Client: The target is a DUF2493 domain-containing protein: MFTVIVTGSRDLEDEQKVFRALEDIWATTEGPLFIRHGDCPTGADRFASIYCDFGNEDVYEIKHPADWDQHGKAAGPIRNREMAQAGADLCLAFPLGESRGTWNCVNECKKAGIPVKVIE

The starting design is a 76-residue minibinder: MVEVRVRRPRDPEKPEKMVRVPLESGEFEYLVVPAEDIEGGEEVERRERRELRILFASPEEAQRWLRELRERARRR

Where do they meet?

Consultant: The target offers helical residues, including F19, E23, W26, D53 and F54, and a loop carrying N56, E57 and D58. The binder sets strands and loops against this acidic, partly aromatic surface. All structures and binding outcomes here are computational estimates, not measurements.

Client: Taking the start as the parent, is binding worse or better with R7V/R50K?

Consultant: Worse, by prediction. In the parent, binder R7 forms a salt bridge with target E23, and binder R50 with target E57. Valine gives up the charge, while lysine keeps it with less reach. The candidate has no reliable pose, and either change could be responsible.

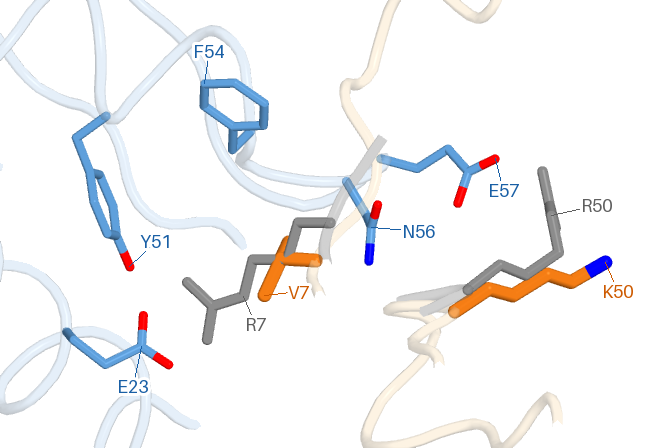
R7V/R50K near target E23 and E57, with old side chains gray, new ones orange and target residues blue. Only one of the repeated predictions is pictured each time, with dashes for its possible hydrogen bonds; only those that persist from model to model count as bonds in the text.

Client: True or false: R7K alters binding very little.

Consultant: True in the predictions, so the parent stays. Lysine keeps the bridge to target E23 and also rests against target F54, suggesting that either positive side chain serves here.

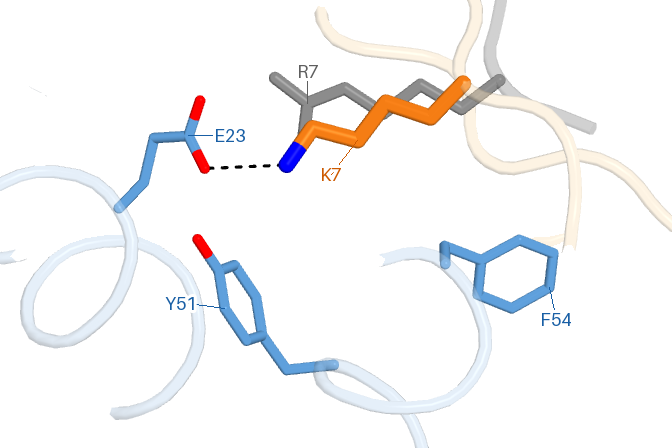
R7K beside target E23, Y51 and F54.

Client: Does E16R loosen or tighten the hold on the target?

Consultant: The predicted hold loosens. Binder E16, in strand 2, only grazes target F54, and the candidate cannot be placed with confidence. That faint contact does not explain the loss.

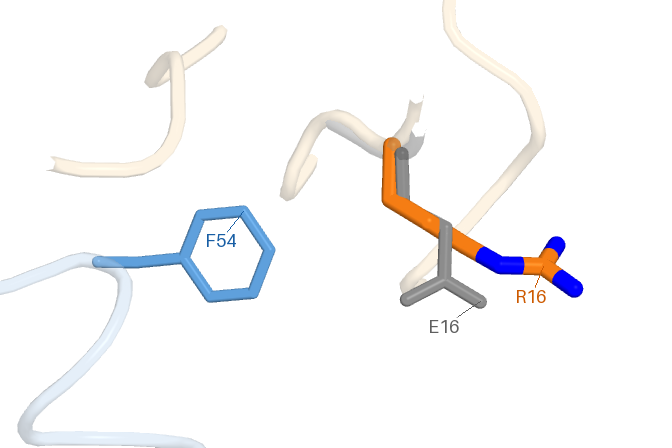
E16R beside target F54.

Client: What does R7V/E29W do to affinity?

Consultant: It sharply reduces predicted affinity. Valine cannot bridge to target E23, and a bulky tryptophan replaces a strand 3 glutamate that brushes target Q16 and R20. No dependable pose emerges, and the two effects cannot be separated.

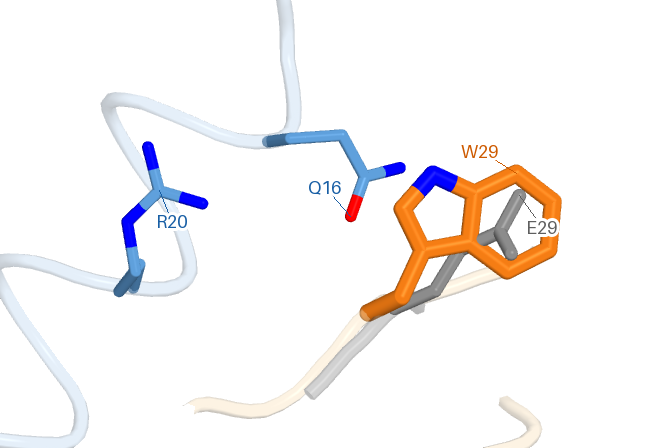
E29W beside target Q16 and R20.

Client: What is the expected outcome of M18F/R47I relative to the parent?

Consultant: Likely much impaired. Binder M18 lies against target F19 and F54. Binder R47, in a loop, leans on target W26, hydrogen-bonds to the backbones of W26 and T29, and pairs with D58. Isoleucine cannot supply those polar links, and phenylalanine may fit less readily than flexible methionine, though the new arrangement is uncertain.

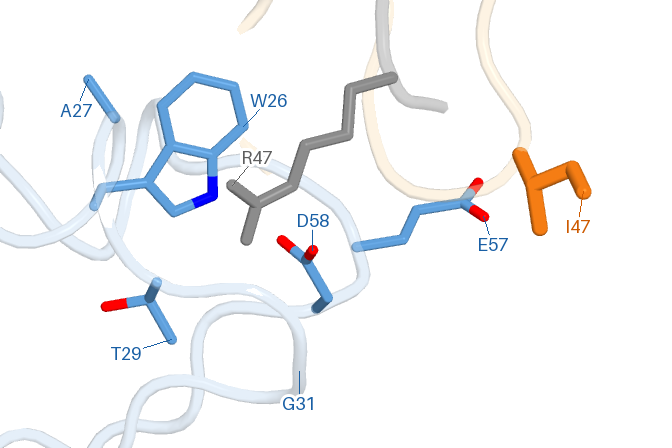
R47I laid onto the parent's pose, near target W26, T29 and D58.

Client: Does Y30S represent an improvement?

Consultant: No, a predicted regression. Binder Y30, in strand 3, lies across target F19, R20 and E23, while its backbone bonds to target Q16. Serine is probably too small to cover that patch, although no trustworthy pose confirms this.

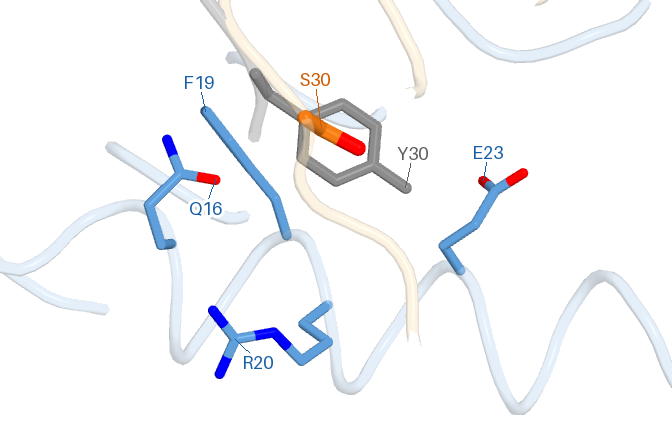
Y30S beside target Q16, F19, R20 and E23.

Client: Is binding worse or better with R10H/M18R?

Consultant: Far worse, as modelled. The binder's loop residue R10 sits against target D53 and reaches the backbones of target N56 and V59. Histidine may fall short, while arginine at binder position 18 brings charge to an aromatic patch. With no settled pose, both remain possible causes.

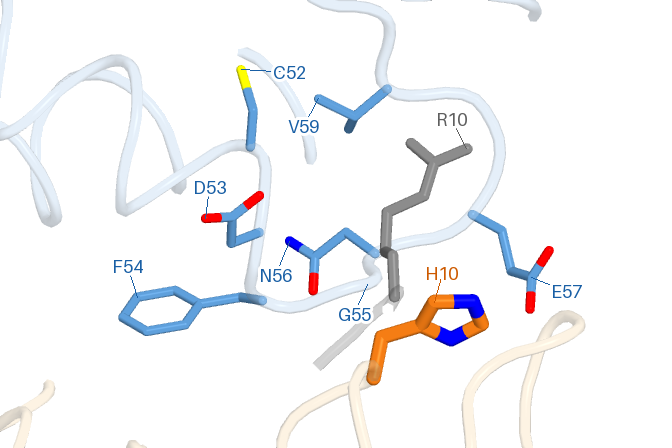
R10H near target D53, N56 and V59.

Client: True or false: Y30A makes little difference to binding.

Consultant: False; predicted binding deteriorates. The candidate's placement is unclear, but alanine, like serine, lacks the ring that covers target F19, R20 and E23. That points to lost packing more than to serine's polarity.

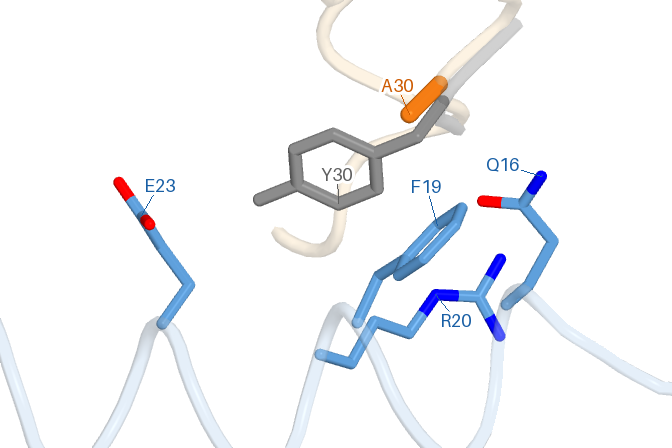
Y30A beside target Q16, F19, R20 and E23.

Client: Does E16R/Y30S loosen or tighten the hold?

Consultant: The computed hold loosens greatly. Each change is unfavorable alone, and their costs seem to accumulate. Losing the ring against target F19 plausibly contributes, but there is no reliable pose to clarify the role of binder position 16.

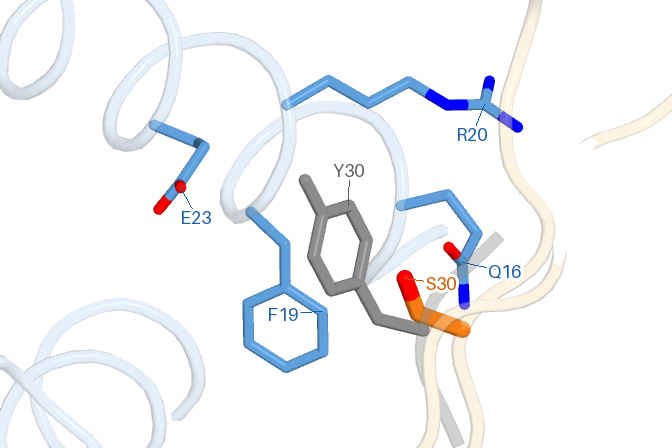
Y30S laid onto the parent's pose, near target Q16, F19, R20 and E23.

Client: What does E48G do to affinity?

Consultant: It raises predicted affinity greatly, and this candidate becomes the parent. Binder E48 places a negative charge close to target E57, whereas glycine only skims target N56 and E57. Relief of repulsion is the likely reason, and glycine's flexibility may also help the binder loop settle.

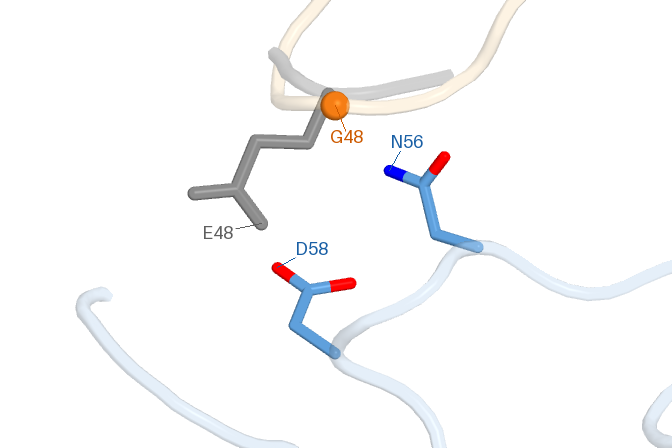
E48G near target N56 and D58.

Client: What is the expected outcome of K17L/L23V against this parent?

Consultant: Likely comparable, so neither change is kept. Both sit in strand 2 at the edge of the interface. Before and after, binder position 17 just brushes target F54, and position 23 target R20.

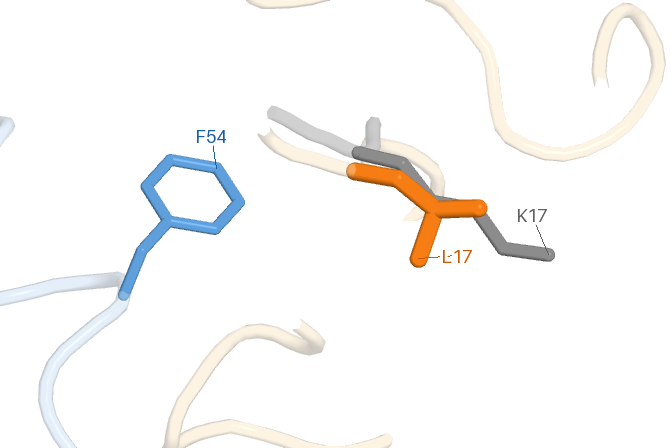
K17L beside target F54.

Client: Does K17Y/R20I represent an improvement?

Consultant: Yes, a predicted improvement, and both changes carry forward. Tyrosine grazes target F54 much as lysine does. The binder's own R20 lightly touches target E23, while isoleucine makes no lasting contact. Elsewhere, binder R5 gains a bridge to target E23. Both new residues generally suit strands, which may help, but their contacts do not explain the gain, and neither earns sole credit.

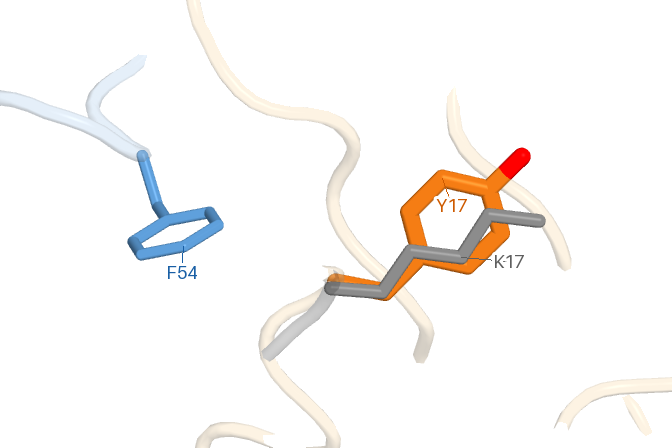
K17Y beside target F54.

Client: Is binding worse or better with R8L?

Consultant: Better, by prediction, making this the parent. Binder R8 hardly meets target F54, whereas L8 bonds through its backbone to target N56. Binder P9 and R10 also gain contacts with N56, and binder K14 with target D53, though the bridges from binder R5 and E27 disappear. Leucine may work indirectly, by favoring a loop shape that fits the target.

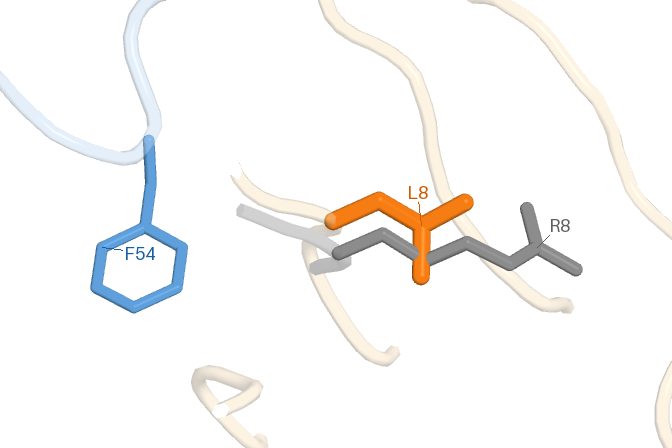
R8L beside target F54.

Client: True or false: P9T/R10A alters binding very little.

Consultant: False; modelled binding deteriorates sharply. Threonine still lies against target F54 and bonds to the backbone of D53, but proline's backbone link to target N56 goes. Alanine touches N56, yet loses arginine's bonds to target D53, N56 and V59 and its packing against Y60. Lost reach and lost loop rigidity could both matter.

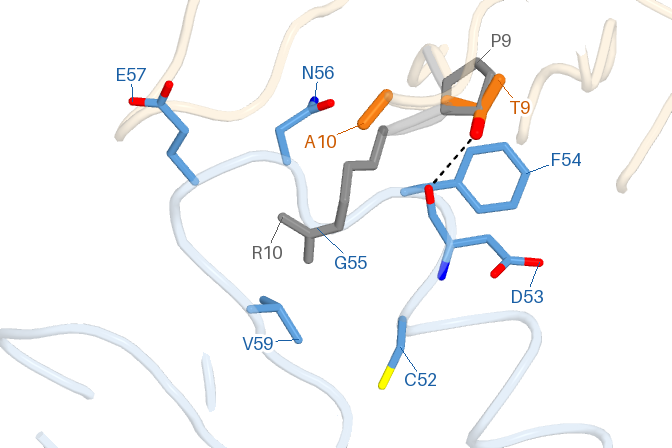
P9T/R10A near target D53, F54, N56 and V59.

Client: On the current parent, does Y30S loosen or tighten the hold?

Consultant: The predicted hold is far looser. Serine retains the backbone bond to target Q16 and some packing with F19, but no longer covers target R20 and E23. Binder P9, K14 and G48 also lose contacts. The gains from the inherited changes apparently cannot make up for the missing ring.

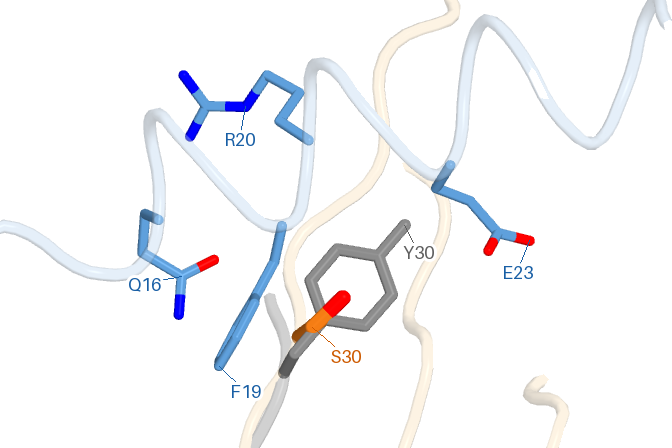
Y30S among target Q16, F19, R20 and E23.

Client: What does Y30H do to affinity?

Consultant: It greatly reduces computed affinity. Histidine meets the same target residues as tyrosine, so the local contacts alone do not explain it. Its smaller, more polar ring may pack less well, and binder P9, R10 and K14 lose contacts with target N56 or D53.

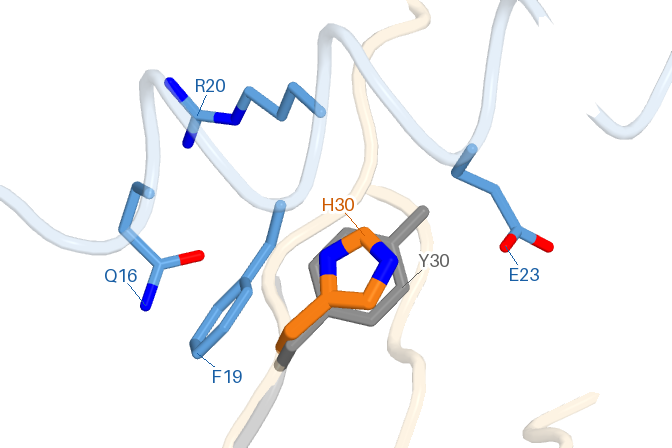
Y30H among target Q16, F19, R20 and E23.

Client: What is the expected outcome of E29L relative to the parent?

Consultant: Likely impaired, so the parent stays. Leucine settles against target Q16, which glutamate only brushes, but hydrogen bonds vanish between binder P9, G48 and R49 and target N56, E57 and Y51, respectively. The added packing may come at the cost of fit elsewhere.

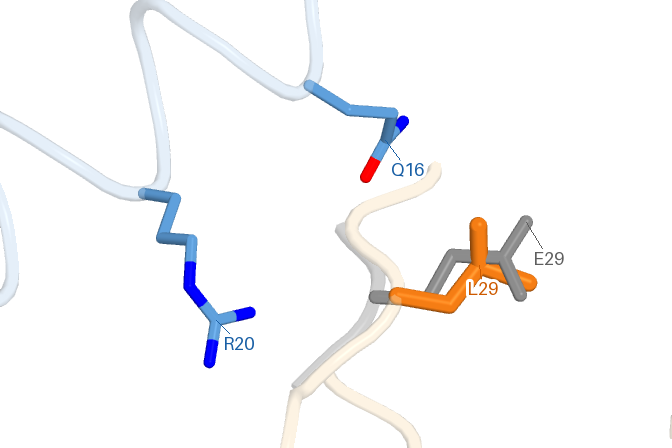
E29L beside target Q16 and R20.

Client: Which design ranks highest overall?

Consultant: The one carrying R8L/K17Y/R20I/E48G, which has a confidently modelled interface and is predicted to bind far better than the start: MVEVRVRLPRDPEKPEYMVIVPLESGEFEYLVVPAEDIEGGEEVERRGRRELRILFASPEEAQRWLRELRERARRR

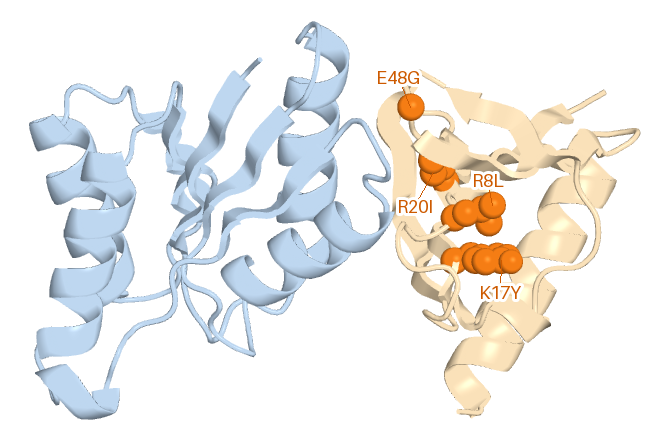
The whole final complex, with the target pale blue, the binder pale orange and the side chains of R8L/K17Y/R20I/E48G as orange spheres.

Client: What does this target want from a binder?

Consultant: The predictions favor positive side chains facing its acids: binder R7 and R49 at target E23, binder K14 at target D53, and binder R47 at target D58. Lysine also serves at position 7, while the long arginines at 10 and 47 reach the target's backbone. For packing, they favor tyrosine at binder position 30, with binder M18 and P9 against target F54.

They also favor glycine over glutamate at binder position 48, leucine at 8, and tyrosine at 17 together with isoleucine at 20. They disfavor an acid beside target E57, serine, alanine or histidine at binder position 30, and E16R or E29L. Replacing binder R7, R10 or R47 with an uncharged residue looks costly too, though that evidence comes only from paired changes.